# Designing a minibinder for an actinomycete methyltransferase

The target is a SAM-dependent methyltransferase from Actinomycetes, possibly a single domain of it.

Target sequence: MDARAQLLAEVVRVLRPGGWFVVSTHHPTADWRRLGGSYFTRERVDLPLASGRFAVPAWRMPLQDLLEELTAPGFVLERLVEPRPLPALAAVDAETYERLCTEPAFIALRLRRP

Starting binder: EEEEEFVASDFAIFPVDDDNDDDDIKDVAYFFQLLQVLDYTTNPEKKKKLKELAQKILKKLKGRKIKPVFFETVPYED

The two are predicted to dock like this:
């Protein structure tokens, strides 16, 4: 069982009916922009983290596949947010702020256990 | 004086098990965003400010009993 499926199964085990959670991760289009190839490709990739000092297993996939992964255990999707940058970020890192105003980089999803 | 140690991760889950119909998804999204920006920030002054922003949001989330669970973490160095 891959580690993401194990984590989701643990959430199901501990979350009460009517409980909810939010998942946050990189946006599928951001992964596509970084990796290239077909947007519709589902594959396991090594993701550089900590300024490239580490590589961790991750999955690239289209939005449809991400939603299927999250709803297949029976969770109900209640909200999807493609966040704009935090306003305070503009004073800290204007370049990143401007980039995040024009490209989706992150996605957040609220799911409920019925 | 206490600084929370953050980790780098691609995927985070924020369980909420209360009957408050509060919309916390924006704060969760901002927290994850700040951690990702922090991940590739090398300038020490910017890192410090990013950590302060992230800690402020994390404190807010913890006050509402929302605590992140990260998938496959690595340490930020330094």
């Amino acid at each position: 069982m891959d580690a993401r499926a194990q984590l989701l199964a643990e959430v199901v085990r501990v979350l009460r009916p009517g409980g909810w959670f939010v998942v946050s991760t990189h946006h599928p289009t951001a992964d596509w922009r970084r990796l290239g190839g077909s947007y519709f490709t589902r594959e396991r990739v090594d993701l550089p983290l900590a300024s490239g000092r580490f590589a961790v297993p991750a999955w690239r996939m289209p939005l449809q596949d991400l939603l299927e992964e999250l709803t297949a255990p029976g969770f109900v999707l209640e909200r999807l947010v493609e966040p704009r940058p935090l306003p305070a970020l503009a004073a800290v890192d204007a370049e990143t702020y401007e980039r995040l105003c024009t490209e989706p980089a992150f996605i957040a999803l609220r799911l409920r256990r019925p | 004086e206490e600084e929370e140690e953050f980790v780098a991760s691609d995927f985070a889950i924020f369980p909420v098990d209360d009957d408050n119909d509060d919309d916390d998804i924006k704060d969760v999204a901002y927290f994850f965003q700040l951690l990702q920006v922090l991940d590739y920030t090398t300038n020490p002054e910017k890192k410090k400010k990013l950590k302060e922003l992230a800690q402020k949001i994390l404190k807010k989330l913890k006050g509402r009993k929302i605590k992140p669970v990260f998938f496959e973490t690595v340490p930020y160095e330094d």

Every structure and binding outcome here is a computed prediction, not a measurement.

## The first helix and the strand

The first mutant carries D23S, Y30K and K46D. The binder's Y30 rests on the target's L86, while D23 and K46 have no firm partners. Predicted binding is sharply reduced. K30 still reaches L86 and D46 meets the target's V92, so the loss may reflect placing charges against hydrophobic side chains.

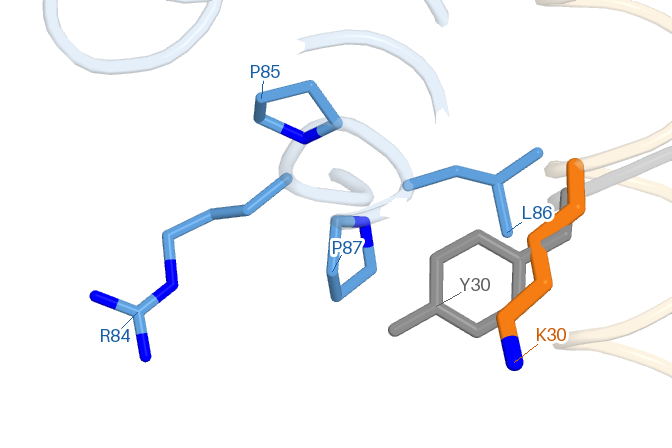
Y30K beside target residues R84 to P87, with the old side chain gray, the new one orange and the target blue. Here and below, any dashes link polar atoms that lie close in one sampled model; a bond that most other predictions lack is treated as absent in the text.

Next come D10N, F14K, V16P and L34F. Binder residues 10, 14 and 16 hydrogen-bond through their backbones to the target's T25, V22 and W20, and L34 touches its L86. Predicted affinity is far lower. The pose shifts, with N10 now pairing with the target's S24 and K14 with W20. Proline has no backbone NH to donate, so P16 plausibly helps push the strand out of register.

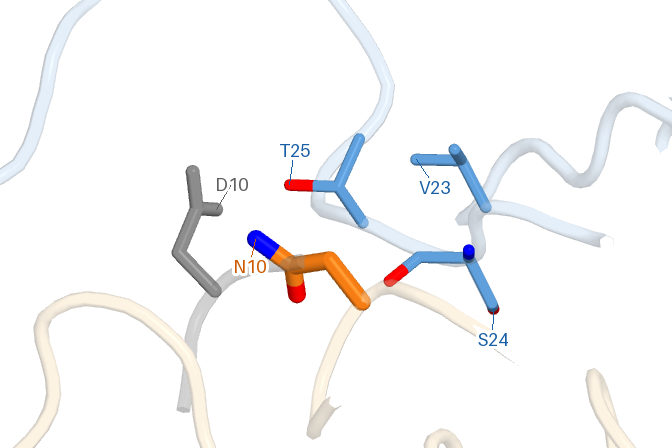
D10N near the target's V23, S24 and T25, with the old binder laid onto the new pose.

D19M and E77P alter two binder loops: D19 has no steady contact, and E77 only grazes the target's R53. Predicted binding is improved, and this mutant becomes the parent sequence. M19 lies against the target's W20, V22 and R110, and P77 against its F54. Both edits swap a largely idle acid for nonpolar contact, so either could be responsible.

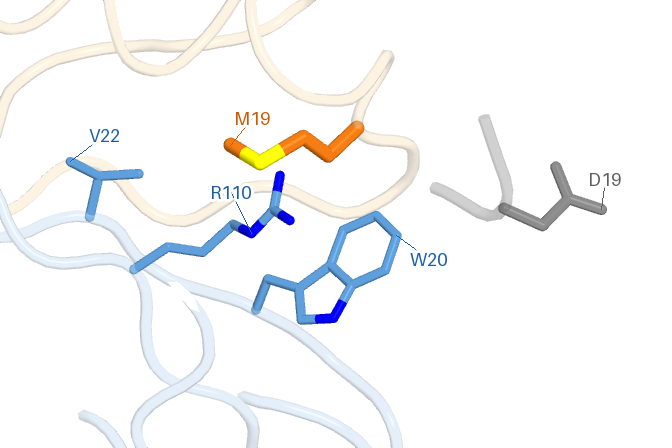
D19M with the target's W20, V22 and R110, the old binder laid onto the new pose.

## The surface around the target's S24 and T25

The following mutant combines F11Y, D18E and F32L. The binder's F11 contacts the target's R4, L7, V23 and T25, D18 brushes W20, and F32 covers S24, T25 and F106. It is predicted to bind much more weakly. Y11 gains a hydrogen bond to the target's E69, but L32 keeps only S24, suggesting that leucine cannot cover what the ring did.

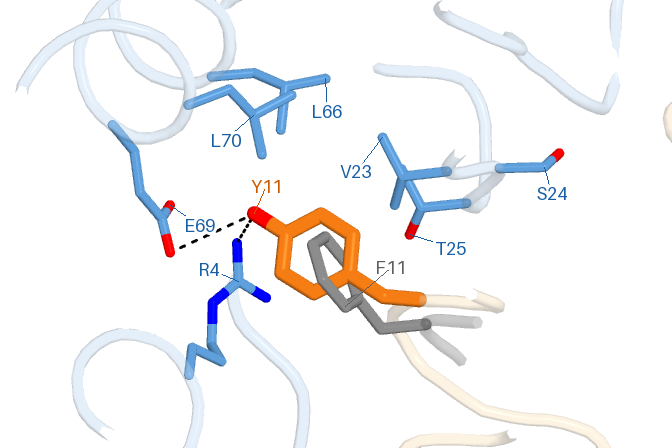
F11Y among the target's R4, V23, T25, L66, E69 and L70.

F32L returns with T42V, L50F and E72D. Besides F32's contacts, the binder's L50 touches the target's V92, and E72 forms a salt bridge with R44 and rests on P57; T42 has no regular partner. By the model, this mutant is far less likely to bind. No reliable pose emerges, so contacts cannot explain the result, although F32L is shared with the previous loss.

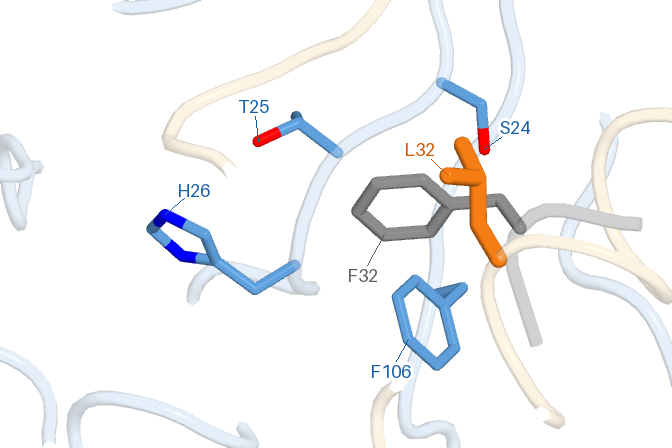
F32L with the target's S24, T25, H26 and F106.

F11Q, L50M and E72D revisit binder residues that contact the target's R4 to T25 patch, V92 and R44, respectively. Predicted affinity is lower. Q11 hydrogen-bonds to R4 but leaves L7, M50 spreads onto L89 and D93, and the shorter D72 loses the salt bridge. The lost contacts may outweigh the new ones.

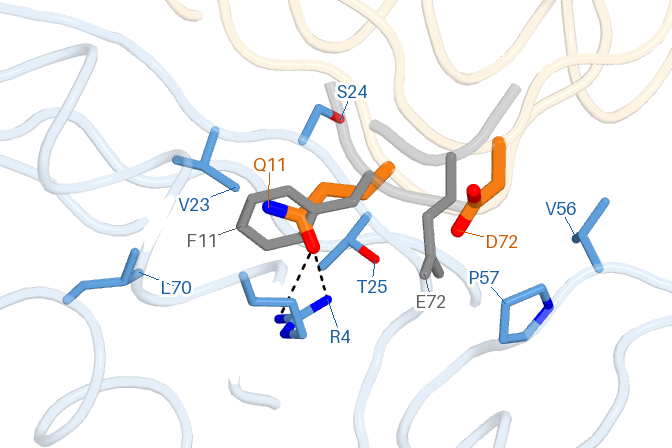
F11Q and E72D with target residues including R4, V23, T25, V56 and P57.

In F32I with P77L, the binder residues replaced are the ring over the target's S24, T25 and F106 and the proline on its F54. Predicted binding is reduced. L77 finds no steady partner, and I32, like leucine, holds only S24. A branched aliphatic side chain seems a poor match for this site.

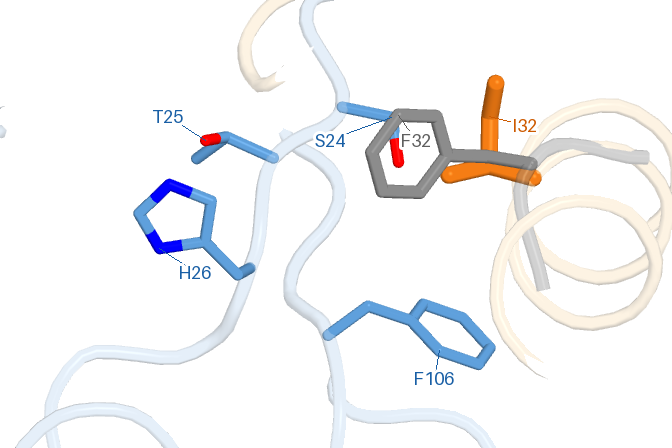
F32I beside the target's S24, T25, H26 and F106.

## The W20 face and the L86 loop

The next edits are N20P, Y30F and Y76I. The binder's N20 has no lasting contact, Y30 lies on the target's L86, and Y76 skims F54. This mutant is predicted to bind more tightly and is the new parent sequence. P20 settles against the target's W20, V22 and R110, with a backbone hydrogen bond to R110, while F30 spans P85, L86 and L89. I76 makes no steady contact, so broader packing at 20 and 30 is the likelier explanation.

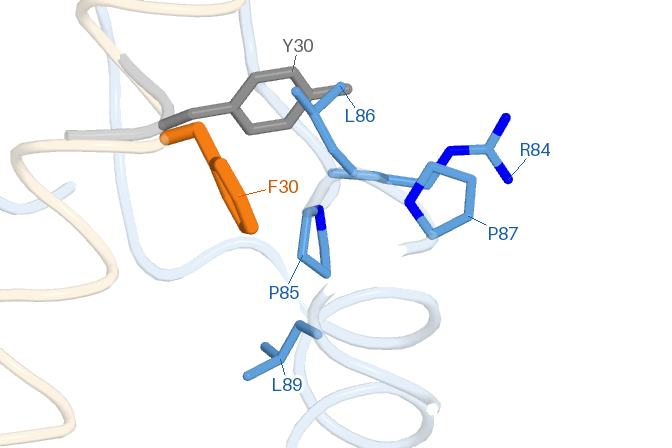
Y30F against the target's R84 to P87 and L89.

F14M is paired with L53V. The binder's F14 both packs against the target's V22 and pairs with its backbone, and L53 touches A88. The model makes binding less likely. M14 keeps the backbone bond but not the packing, V53 still meets A88, and the binder's F30 slips off P85 and L89. Thinner packing may be the cost.

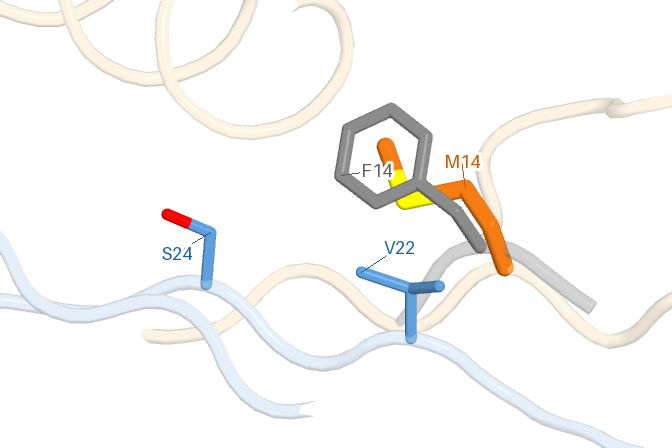
F14M near the target's V22 and S24.

I13V, M19R, Q33E and F71L follow. The binder's I13 touches the target's L7, V11 and F21; M19 touches W20 and R110; Q33 touches P83, P85 and F106; and F71 touches A3 and R4. Predicted binding is essentially unchanged, and the parent sequence stays. Most packing survives, and R19's salt bridge to the target's E78 may offset its closeness to the positive R110.

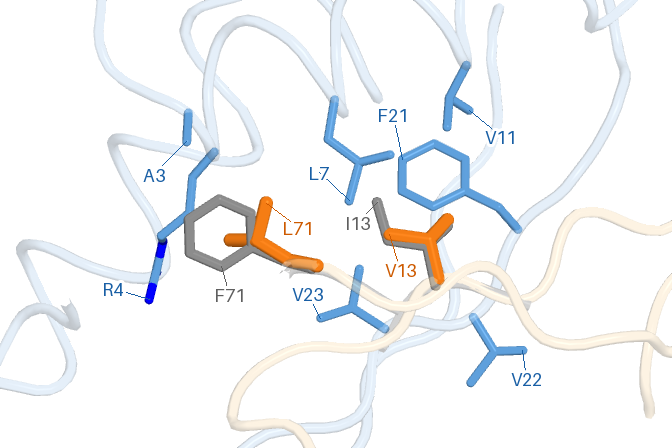
I13V and F71L with the target's A3, R4, L7, V11 and F21 to V23.

Another mutant brings D17S, K49Y, L53A and E72F. In the parent sequence, these positions contact the target's R16, V92, A88 and P57, in that order. Predicted affinity falls steeply. Y49 adds contact with A88, but S17 loses the hydrogen bond to R16, and A53 and F72 have no steady partners. Losing several peripheral supports together probably matters.

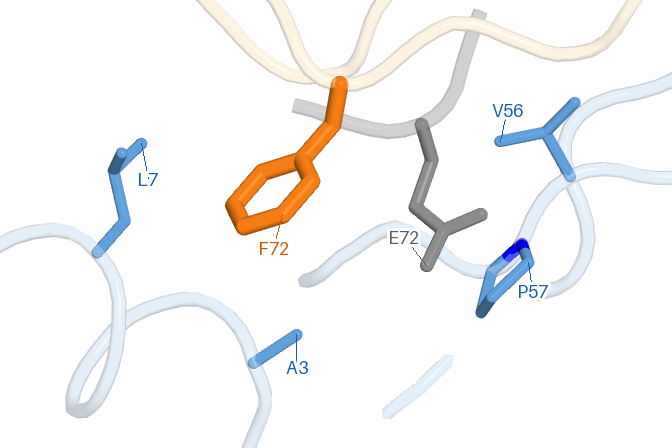
E72F with the target's A3, L7, V56 and P57.

## The region of the target's R4, H26 and D31

D10K, F11D, P15V and F32H arrive together. The binder's D10 forms a salt bridge with the target's R4 but also sits near the negative D31. F11 packs against R4, V23 and T25, P15 grazes L15, and F32 covers S24, T25 and F106. Predicted affinity is higher, and all four edits pass into the parent sequence.

K10 now pairs with the target's D31 and bonds to the backbones of H26 and W59, though it lies near the positive R4. D11 takes over the R4 salt bridge and hydrogen-bonds to T25, and V15 packs against the target's V14 and L15. Unlike leucine or isoleucine, H32 preserves the ring's contacts, and it adds hydrogen bonds to S24. Better matching of polar groups is a plausible reason, but no edit is tested alone.

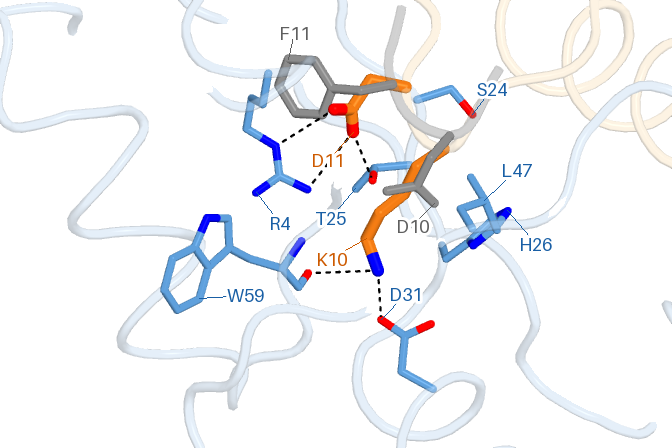
D10K and F11D among the target's R4, T25, H26, D31 and W59.

K10E comes with I25R and A29S. The binder's K10 pairs with the target's D31, I25 sits on V22, V81 and R110, and A29 touches P83. Predicted binding is greatly reduced. S29 keeps its contact, but E10 gives up the salt bridge and the H26 contacts, and R25 brings positive charge close to the target's R79. Either charge change could account for the drop.

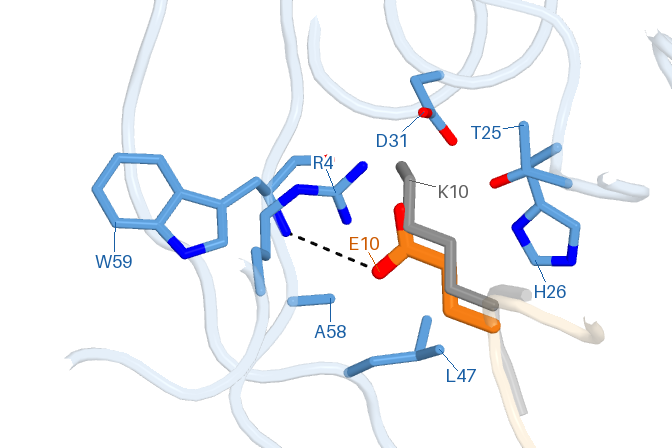
K10E with the target's R4, T25, H26, D31, A58 and W59.

## Packing along the strand and helices

F14Y, V15A and I25L alter binder residues that meet the target's V22 backbone, its V14 and L15, and its V22, V81 and R110, respectively. The mutant is predicted to bind more weakly. Y14 and L25 retain their partners, but A15 loses its packing and the binder's V16 no longer pairs with the target's W20. Alanine, small and less suited to strands, may loosen this end.

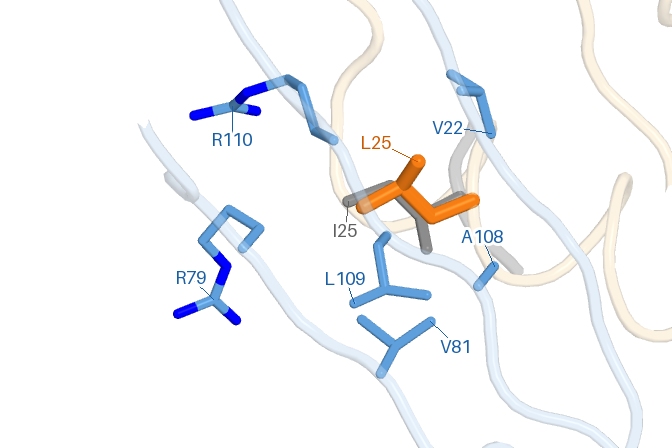
I25L with the target's V22, R79, V81 and A108 to R110.

The next set is V15L, D39E, L53F and V69N. The binder's V15 lies on the target's V14 and L15, D39 hydrogen-bonds to the A50 and S51 backbone, L53 touches A88, and V69 touches E10. Predicted affinity is lower. E39 keeps part of its bonding and F53 adds the target's V92, but N69 loses contact and the new leucine at 15 only skims the surface. As alanine also packs poorly there, valine's shape may matter.

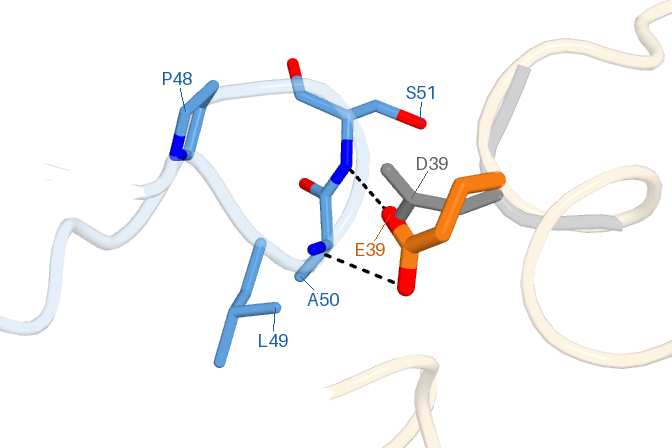
D39E beside the target's P48, L49, A50 and S51.

Q33M and T41A change a binder residue lying on the target's P85 and F106 and another without a steady partner. Predicted binding is about the same, so neither is kept. M33 extends to the target's P83 and R84, while A41 stays clear. Given the similar result with glutamate, position 33 appears tolerant.

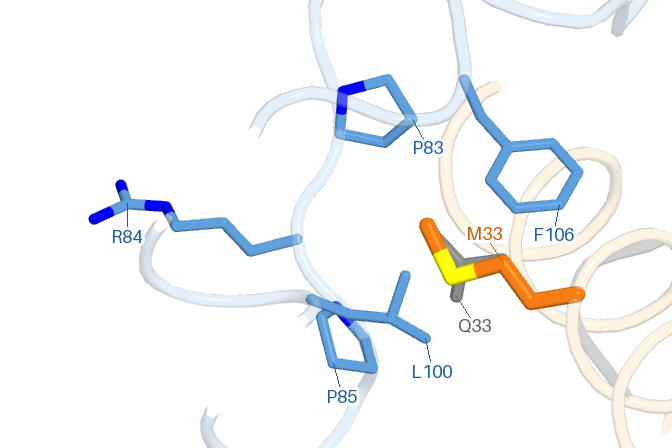
Q33M among the target's P83, R84, P85, L100 and F106.

I13V reappears alongside D18E and V69I. The binder's I13 contacts the target's L7, V11, F21 and V23, D18 brushes W20, and V69 touches E10. Predicted affinity holds level, leaving the parent sequence in place. V13 lets go of the target's V11, while I69 picks up V11 and V14, perhaps compensating; E18 remains marginal.

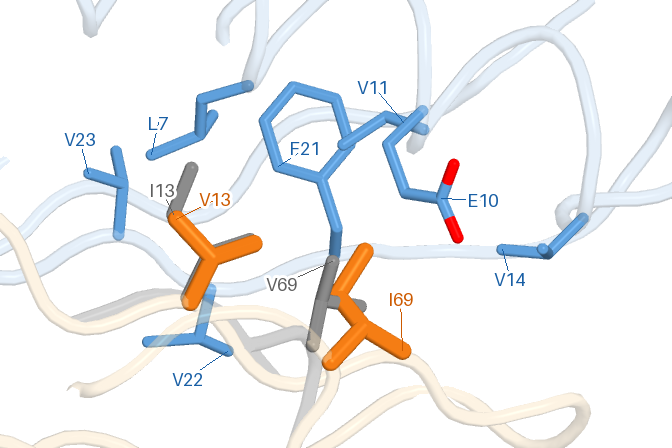
I13V and V69I with the target's L7, E10, V11, V14, F21 and V23.

D17K, I25V, K46V and L50M are combined next. The binder's D17 forms a salt bridge with the target's R16, I25 rests on V22, V81 and R110, and L50 touches V92, which K46 only grazes. By the model, binding is less likely. V46 and M50 both contact V92, and V25 trades R110 for A108. K17 faces R16 with a like charge, a probable contributor to the loss.

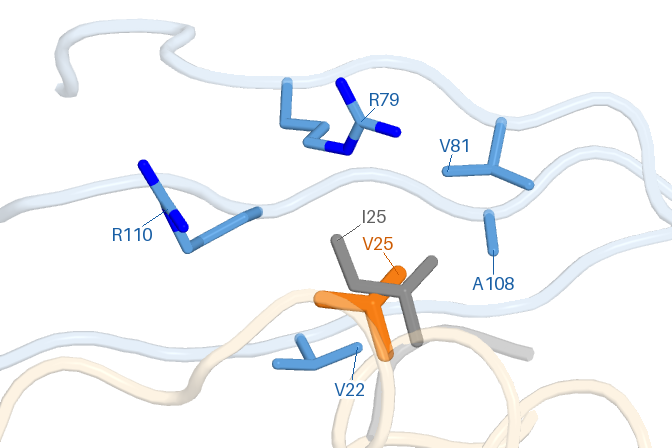
I25V with the target's V22, R79, V81, A108 and R110.

## The whole interface

The best design carries D19M and E77P; N20P, Y30F and Y76I; and D10K, F11D, P15V and F32H. It is predicted to bind much more tightly than the starting binder, with a confidently modelled interface.

Final binder: EEEEEFVASKDAIFVVDDMPDDDDIKDVAFFHQLLQVLDYTTNPEKKKKLKELAQKILKKLKGRKIKPVFFETVPIPD

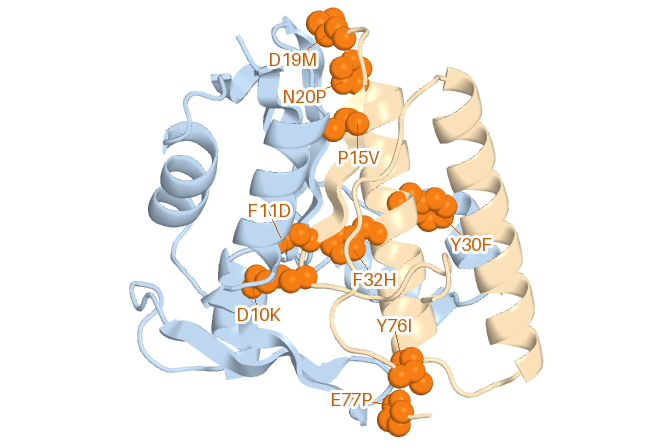
The final complex, with the target pale blue, the binder pale orange and side chains that differ from the start as orange spheres.

Because edits always come in groups, preferences at single positions are inferences. The predictions favor a binder strand whose residues 12, 14 and 16 pair with the backbone of the target's S24, V22 and W20. Along it, they favor isoleucine or valine at 13, phenylalanine at 14 and valine at 15. Charges should complement the target: lysine at 10 for D31, aspartate at 11 for R4, and aspartate at 17 for R16.

Proline at binder position 20 and isoleucine at 25 cover the target's V22 and R110, with methionine at 19 on W20. Phenylalanine at 30 suits the nonpolar P85, L86 and L89, and leucines at 50 and 53 meet V92 and A88. Position 32 appears to need a ring, with histidine also hydrogen-bonding to S24, whereas 33 accepts varied side chains.

The predictions argue against proline at binder position 16, leucine or isoleucine at 32, alanine or leucine at 15, acid at 10 alongside aspartate at 11, and positive charge at 17, 25 or 30.